Interviewer: What is the target?

Designer: A DUF5655 domain-containing protein from Bacillales. The site is a helix bearing acidic and hydrophobic side chains, plus neighbouring strands and loops.

Interviewer: The target sequence is MKYSQREFSLELKELIKDTEQSFCAYNKVLLNEYGSIFTNINKKLVLELKKLGKDPFEPNFYSFVSVEIELDKITKVKIEVPIWKTKAYFKGIPLPQNIPGGQVFGKLITLEVAKDVMKEFIEDNSK

The starting antibody Fv is VH: QVQLTESGPGLVAPSQSLSITCTVSGFSLTNYRVHWVRQPPGKGLEWLVVIESDGDKYYNSALKSRLSISKDNSKSQVFLKMNSLQTDDTAMYYCARNLYMDYWGQGTTLTVSS VL: DIELTQSPATLSVTPGDSVSLSCRASQSVRFRLHWYQQKSHESPRLLIKYIEIDESGIPSRFSGSGSGTDFTLSINSVETEDFGMYFCQQHYSPENTFGGGTKLEIK

Predicted starting complex, target first:
Amino acid sequence: MKYSQREFSLELKELIKDTEQSFCAYNKVLLNEYGSIFTNINKKLVLELKKLGKDPFEPNFYSFVSVEIELDKITKVKIEVPIWKTKAYFKGIPLPQNIPGGQVFGKLITLEVAKDVMKEFIEDNSK
Amino acid sequence: QVQLTESGPGLVAPSQSLSITCTVSGFSLTNYRVHWVRQPPGKGLEWLVVIESDGDKYYNSALKSRLSISKDNSKSQVFLKMNSLQTDDTAMYYCARNLYMDYWGQGTTLTVSS
Amino acid sequence: DIELTQSPATLSVTPGDSVSLSCRASQSVRFRLHWYQQKSHESPRLLIKYIEIDESGIPSRFSGSGSGTDFTLSINSVETEDFGMYFCQQHYSPENTFGGGTKLEIK
């Protein structure tokens, strides 16, 4: 779901936070369900919520779930599932930082899509 | 870093067989599946076959009787063979990796002509 | 097999227009639907995976949406480098399929 800067409200900020917290909880569910399966085949499942930036309404904020499977000490496979990501634009041109007259846009992941992607990735790599 | 490169004969006569090779670098064939996809001139993409990281294989059902795929993990190579070539098998042939084909080779052209 | 039908076959636009490209599956592919761009004389390039997850390095003007059988690739403010072919692909079945493609061309 895409959001323009005009839609950056306290309600949206709460939605982003609630979505991130839902994934923290879901990470624990997946680790409980699959963790021992990977340990039994000498692999390690690592699930982590990560954030780049402090304010979700500033440009270049990026929160995501990292789903990582350590196949051995050197080899890892992973997927990053974005939750909320912002970018700055001026007249449709992407910018590294916002400028006067520019706009910030955000994209929020669909919760059910993200959960299904995480589970599919884990199951594909559990065999 | 991650790279796939196709190599093949270029020109083949009808009724002959195609053998093309995908050479990969920057990843292991024991961790990633590899697909073959072709594109006739001016047309869309046609999926042909996949070889899974564990060696399992799945084929385009319309072409299965003419296709075979194998790999050599130690040489980082995937091999496609296609029998009984006809002129409508003329296409660009690509290899690509992963579920959602994140990396593609440059392709190799096959022309089937007498 | 699972058939993917893309529409329109050709979409003629002026740079700066916003557009939507459709992909319809003959049966549910759940979330296993991906989008590719192919410019003239180039290999396909992954744009969006799992309906709406942007591949790294893809401009944010591209976005995906949909569910089940109906999927959309949206391009907000088309740029001159965006012209080319767009394909959807599913891997819900072991036999993968591509849509027939949509050509995005300058008006």

How should we read the comparisons?

Designer: Structures and outcomes alike are computed, so predictions, not experiments, settle each round. Substitutions are made on the incumbent, the best design so far, and carry forward only if they beat it. HC and LC mark the antibody's heavy and light chains, each numbered sequentially; unmarked residues are the target's.

Interviewer: What about histidine in place of LC Phe31, which rests against Val113 and Asp116 in CDR-L1?

Designer: Predicted affinity rises sharply, making this the incumbent. Histidine touches Glu112 and Val113 and hydrogen-bonds to Asp116, while LC Arg32 gains a salt bridge to Asp116. In this setting, a polar ring probably suits the acidic surface.

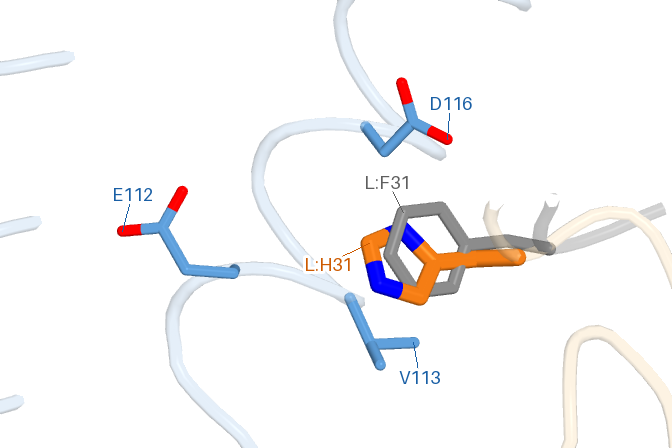
Histidine replacing LC Phe31 near Glu112, Val113 and Asp116, with the old side chain gray, the new orange and target residues blue. Throughout, dashed lines are the polar contacts of just the one model drawn; the text goes by what most predictions agree on, which may be fewer bonds.

Interviewer: LC Arg32 bridges Asp116 and Glu120, and LC Ile53 in CDR-L2 contacts Pro82 and Ile109. Suppose asparagine and valine take their respective places?

Designer: The pair comes out far behind in the prediction, with no reliable pose. Lost charge pairing or reduced hydrophobic contact could be responsible.

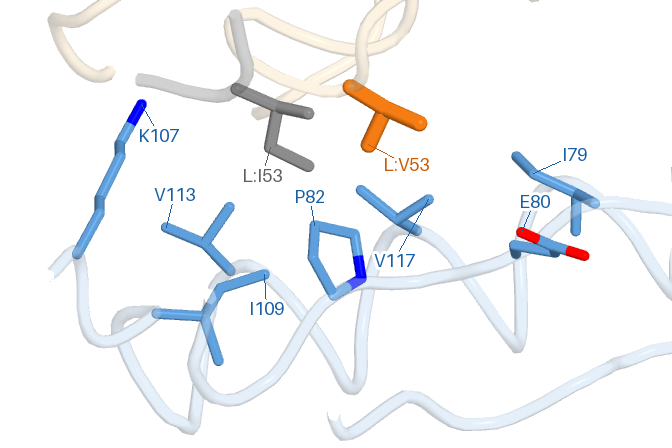
Valine replacing LC Ile53 near Pro82, Ile109 and Val117.

Interviewer: Try valine in place of HC Asn31, against Val77 in CDR-H1, and lysine in place of HC Leu99, against Asp124 in CDR-H3.

Designer: That is predicted to improve binding, and both carry forward. Valine meets Leu71, while lysine forms salt bridges with Glu120 and Asp124. Each plausibly matches its surroundings, hydrophobic and acidic respectively, though this round cannot divide the credit.

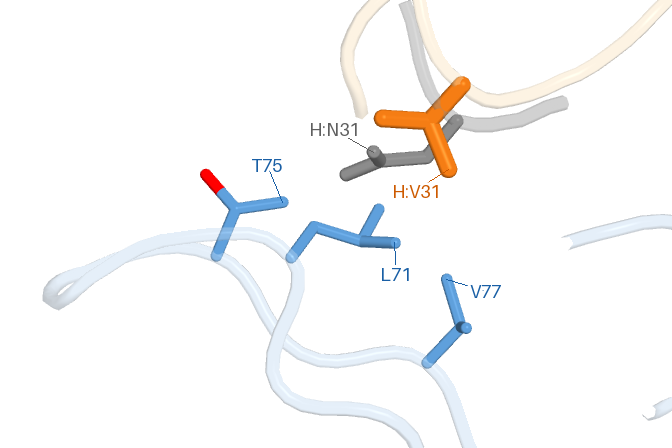
Valine replacing HC Asn31 near Leu71, Thr75 and Val77.

Interviewer: And leucine in place of HC Tyr32, which contacts Val77, with aspartate in place of LC His31, which touches Val113 and hydrogen-bonds to Asp116?

Designer: Predicted affinity falls. The pose moves, leucine reaches Leu71 and Thr75, and aspartate sits near Asp116 and Glu120. Repulsion between these acids is a likely contributor, and HC Lys99 loses its bridge to Glu120.

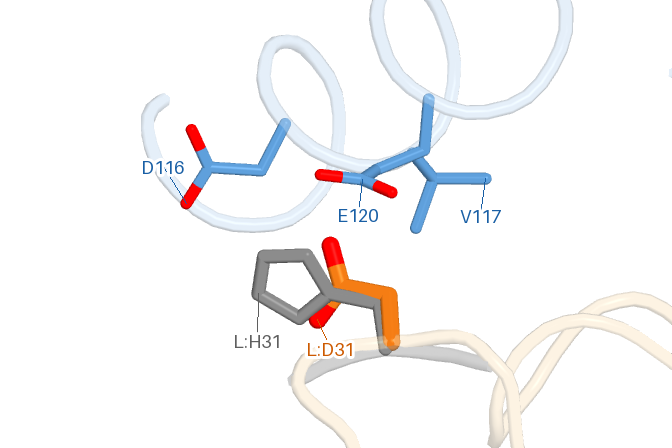
Aspartate replacing LC His31 near Asp116, Val117 and Glu120, with the old binder overlaid on the new pose.

Interviewer: What if the only substitution is phenylalanine in place of HC Tyr32, beside Val77?

Designer: The prediction is essentially level, so tyrosine stays. Phenylalanine makes no consistent contact, suggesting this position contributes little directly.

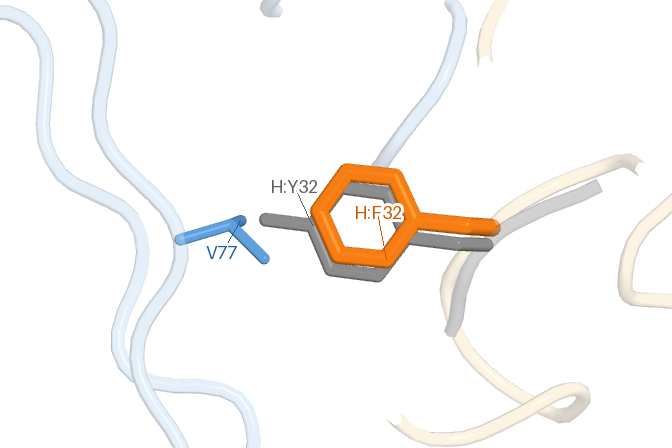
Phenylalanine replacing HC Tyr32 near Val77.

Interviewer: LC Tyr50 in CDR-L2 lies against Val117 and Glu120, hydrogen-bonding to the latter. How does phenylalanine fare there?

Designer: It is predicted to destabilize the complex. The ring keeps both contacts but cannot make the hydrogen bond, and LC Arg32 loses its bridge to Asp116. This hydroxyl appears to matter.

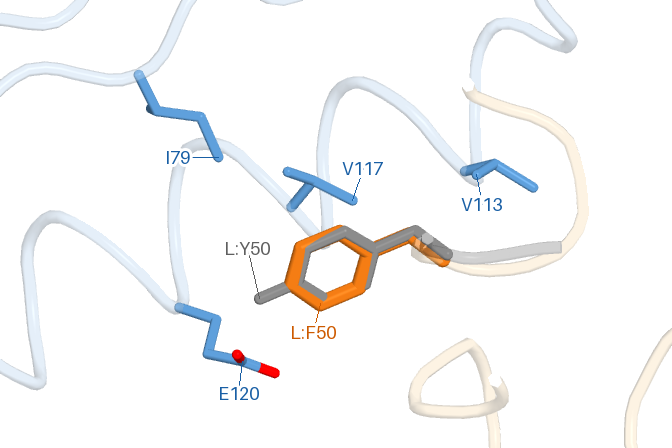
Phenylalanine replacing LC Tyr50 near Val117 and Glu120.

Interviewer: Consider tryptophan in place of HC Arg33, which bridges to Asp124, and phenylalanine in place of HC Tyr100, which grazes Ile79.

Designer: They come out behind in the prediction. Tryptophan finds no lasting contact, while phenylalanine still grazes Ile79. The missing salt bridge is the likelier cause, although neither substitution appears alone.

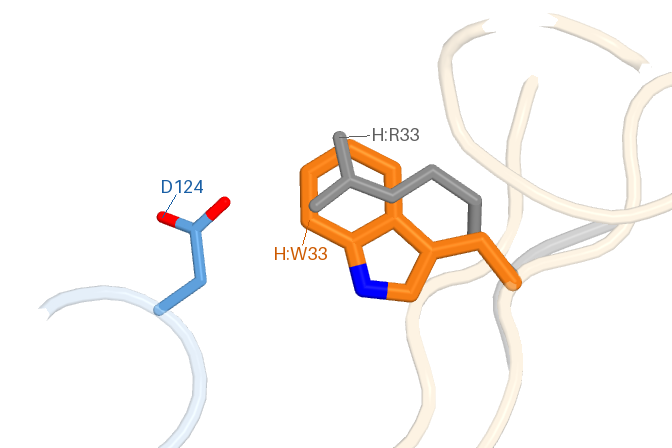
Tryptophan replacing HC Arg33 near Asp124.

Interviewer: What about glycine in place of both LC Arg30, which bridges to Asp116, and LC Tyr92, a CDR-L3 residue with no regular target contact?

Designer: Predicted affinity rises, and both join the incumbent. Neither glycine holds a contact, but LC His31 now lies against Val117 and Glu120, moving its hydrogen bond from Asp116 to Glu120. Smaller, flexible residues may let the loops settle differently. The contacts alone hardly explain the gain, since LC Arg32 also loses its Asp116 bridge.

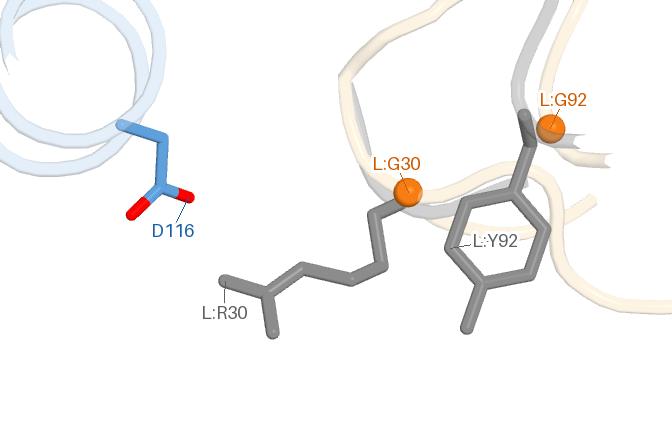
Glycines replacing LC Arg30 and LC Tyr92, shown with Asp116.

Interviewer: Take asparagine in place of HC Val31, against Leu71, and histidine in place of HC Lys99, which bridges Glu120 and Asp124.

Designer: Together they are predicted to impair binding. In a shifted pose, asparagine hydrogen-bonds to Asp72 and histidine to Asp124. Those bonds apparently cannot offset the loss of lysine's salt bridges and the hydrogen bonds from LC His31 and LC Tyr50 to Glu120.

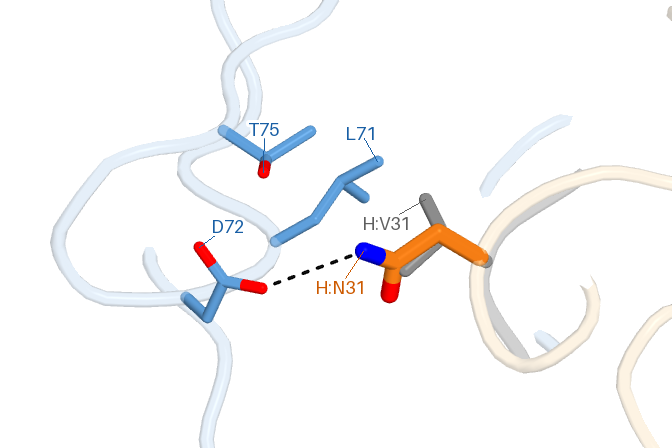
Asparagine replacing HC Val31 near Leu71, Asp72 and Thr75, with the old binder overlaid on the new pose.

Interviewer: In CDR-L2, LC Glu52 touches Ile109 and Val113 and hydrogen-bonds to Thr110, including its backbone, while LC Asp54 pairs with Lys107. What if they become aspartate and asparagine, respectively?

Designer: Predicted affinity falls steeply, and no dependable pose emerges. Both substitutions look conservative, but the shorter acid may not reach Thr110, and neutral asparagine cannot form a salt bridge.

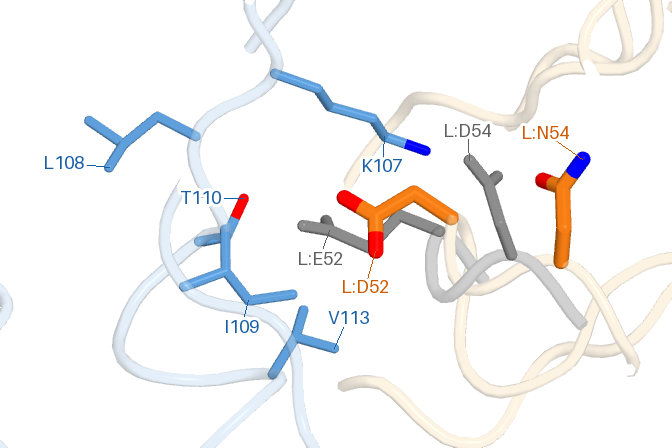
Aspartate replacing LC Glu52 and asparagine replacing LC Asp54 near Lys107, Ile109 and Thr110.

Interviewer: How about arginine in place of LC His31, which hydrogen-bonds to Glu120, and leucine in place of LC Arg32, which bridges to it?

Designer: That is predicted to destabilize the complex severely, leaving the pose uncertain. Moving the positive charge one position along evidently does not preserve the interface, perhaps because it needs a particular geometry.

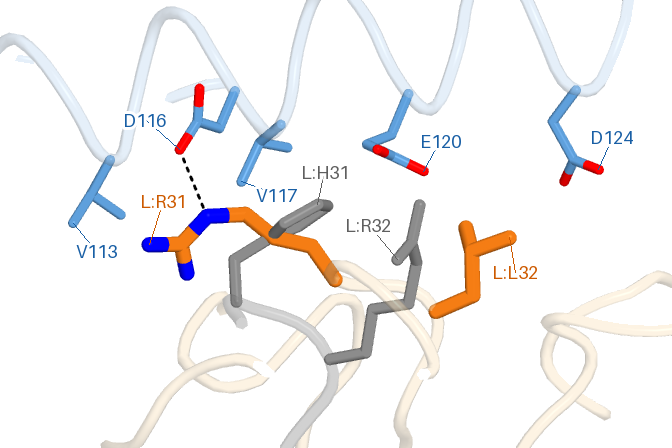
Arginine replacing LC His31 and leucine replacing LC Arg32 near Asp116, Val117 and Glu120.

Interviewer: And asparagine in place of HC Tyr32, now just brushing Val77, with glycine in place of LC Asp54, the partner of Lys107?

Designer: The design lands far behind in the prediction. Asparagine only skims Leu71 and Thr75, glycine holds no contact, and the binder shifts, breaking the salt bridges of HC Lys99 and LC Arg32. Losing the Lys107 anchor may contribute.

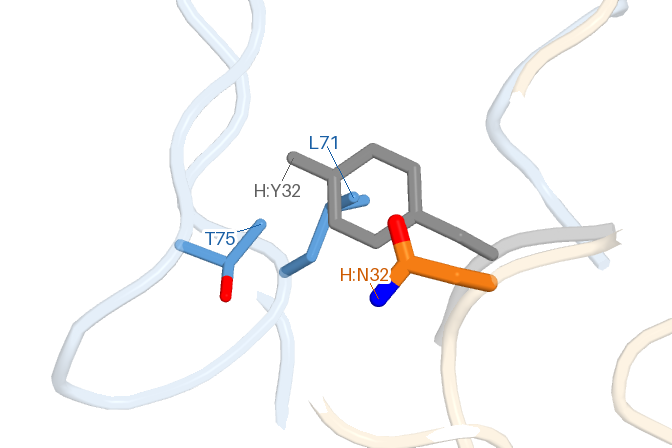
Asparagine replacing HC Tyr32 near Leu71 and Thr75, with the old binder overlaid on the new pose.

Interviewer: On this incumbent, what does phenylalanine do in place of HC Tyr32, with its faint Val77 contact?

Designer: Predicted affinity holds about steady, and tyrosine remains. Phenylalanine does settle against Val77, but to no apparent benefit. The hydroxyl again looks dispensable.

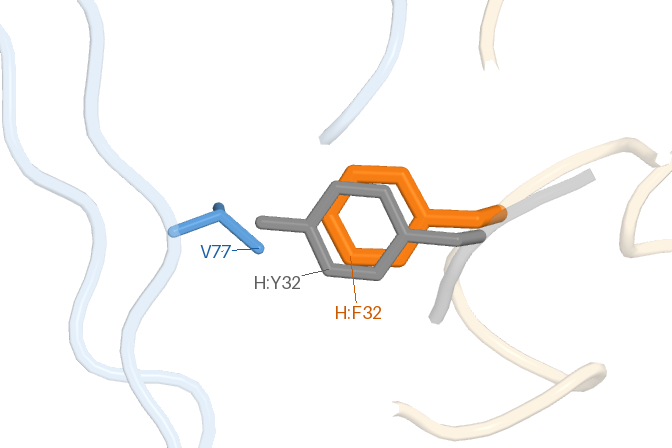
Phenylalanine replacing HC Tyr32 beside Val77.

Interviewer: Suppose we put tryptophan in place of HC Tyr100, at the edge of Ile79, and tyrosine in place of LC Asp54, paired with Lys107?

Designer: This is predicted to impair binding greatly, and no convincing pose results. Added bulk may crowd either position, and the acid facing Lys107 is gone again.

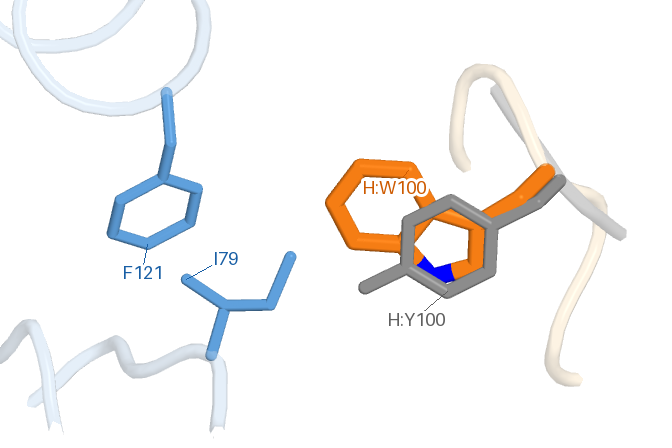
Tryptophan replacing HC Tyr100 near Ile79 and Phe121.

Interviewer: What about leucine in place of HC Glu52, without a stable contact in CDR-H2, and phenylalanine in place of LC His31, which touches Asp116, Val117 and Glu120?

Designer: It is roughly a tie in the prediction, so the incumbent stands. Leucine makes no regular contact, and phenylalanine covers the same residues without the Glu120 hydrogen bond. Ring packing may suffice in this background, unless leucine masks a cost.

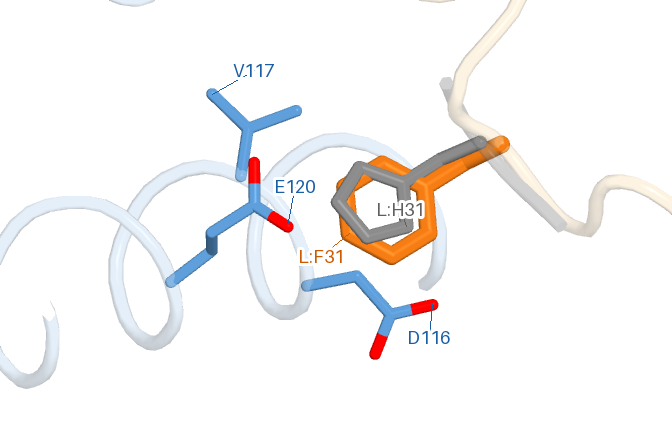
Phenylalanine replacing LC His31 near Asp116, Val117 and Glu120.

Interviewer: Try methionine in place of HC Tyr100, skimming Ile79, and tryptophan in place of LC Ile53, set against Pro82, Ile109 and Val117.

Designer: Predicted affinity drops markedly. Methionine has no persistent contact. Tryptophan adds Val81 and Ala114, but LC His31 and LC Tyr50 lose contacts with Glu120. The large ring may wedge the light chain out of position.

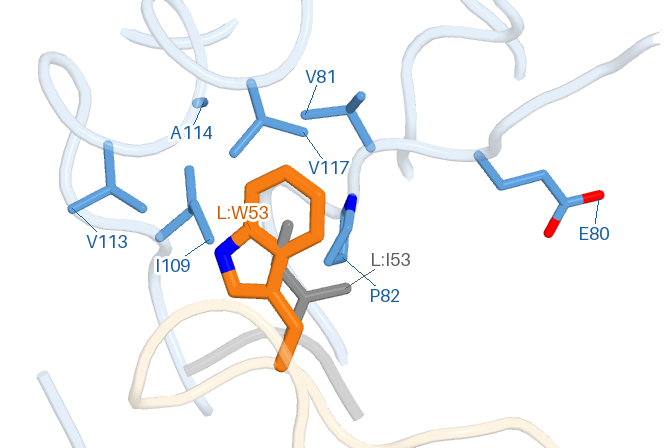
Tryptophan replacing LC Ile53 near Val81, Pro82, Ile109, Ala114 and Val117.

Interviewer: And asparagine alone in place of HC Val31, against Leu71?

Designer: It comes out behind in the prediction. Asparagine makes only glancing contact with Leu71 and Thr75. This isolated substitution supports a hydrophobic side chain here, and suggests valine contributed to the earlier gain.

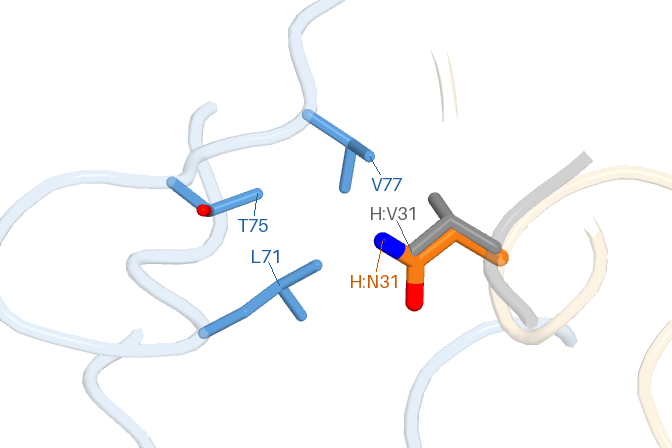
Asparagine replacing HC Val31 near Leu71, Thr75 and Val77.

Interviewer: Which design is best overall?

Designer: The one with HC Val31, HC Lys99, LC Gly30, LC His31 and LC Gly92. It comes out far ahead of the start in the prediction, with a confidently modelled interface.

Its sequence is VH: QVQLTESGPGLVAPSQSLSITCTVSGFSLTVYRVHWVRQPPGKGLEWLVVIESDGDKYYNSALKSRLSISKDNSKSQVFLKMNSLQTDDTAMYYCARNKYMDYWGQGTTLTVSS VL: DIELTQSPATLSVTPGDSVSLSCRASQSVGHRLHWYQQKSHESPRLLIKYIEIDESGIPSRFSGSGSGTDFTLSINSVETEDFGMYFCQQHGSPENTFGGGTKLEIK

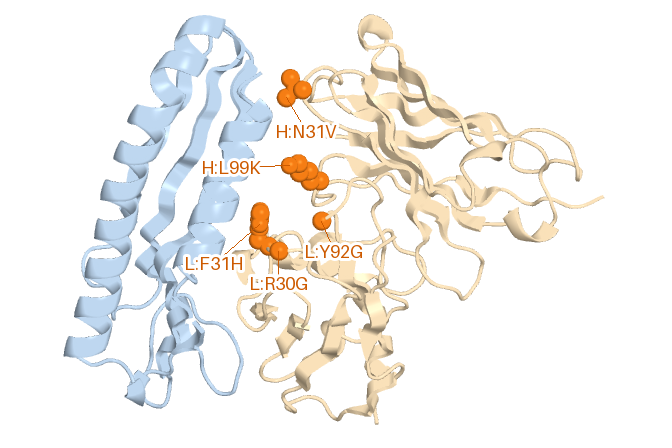
The final complex, target pale blue and binder pale orange, with side chains that differ from the start as orange spheres.

Interviewer: What does this target want from a binder?

Designer: The predictions favor positive charges and hydrogen-bond donors along the acidic helix: HC Lys99 facing Glu120 and Asp124, LC Arg32 and the LC Tyr50 hydroxyl facing Glu120, and probably HC Arg33 near Asp124. LC position 31 suits a ring, with histidine's advantage depending on context.

Beside the helix, they favor a long acid at LC Glu52 for Thr110, an acid at LC Asp54 for Lys107, and moderate hydrophobic bulk at LC Ile53 for Pro82, Ile109 and Val117, though that evidence comes from paired substitutions. HC Val31 supplies a small hydrophobic partner for Leu71, and glycines at LC positions 30 and 92 help as a pair.

They argue against an acid facing Asp116 and Glu120, removing the Lys107 partner, and adding bulk that gains contacts at the expense of those around Glu120.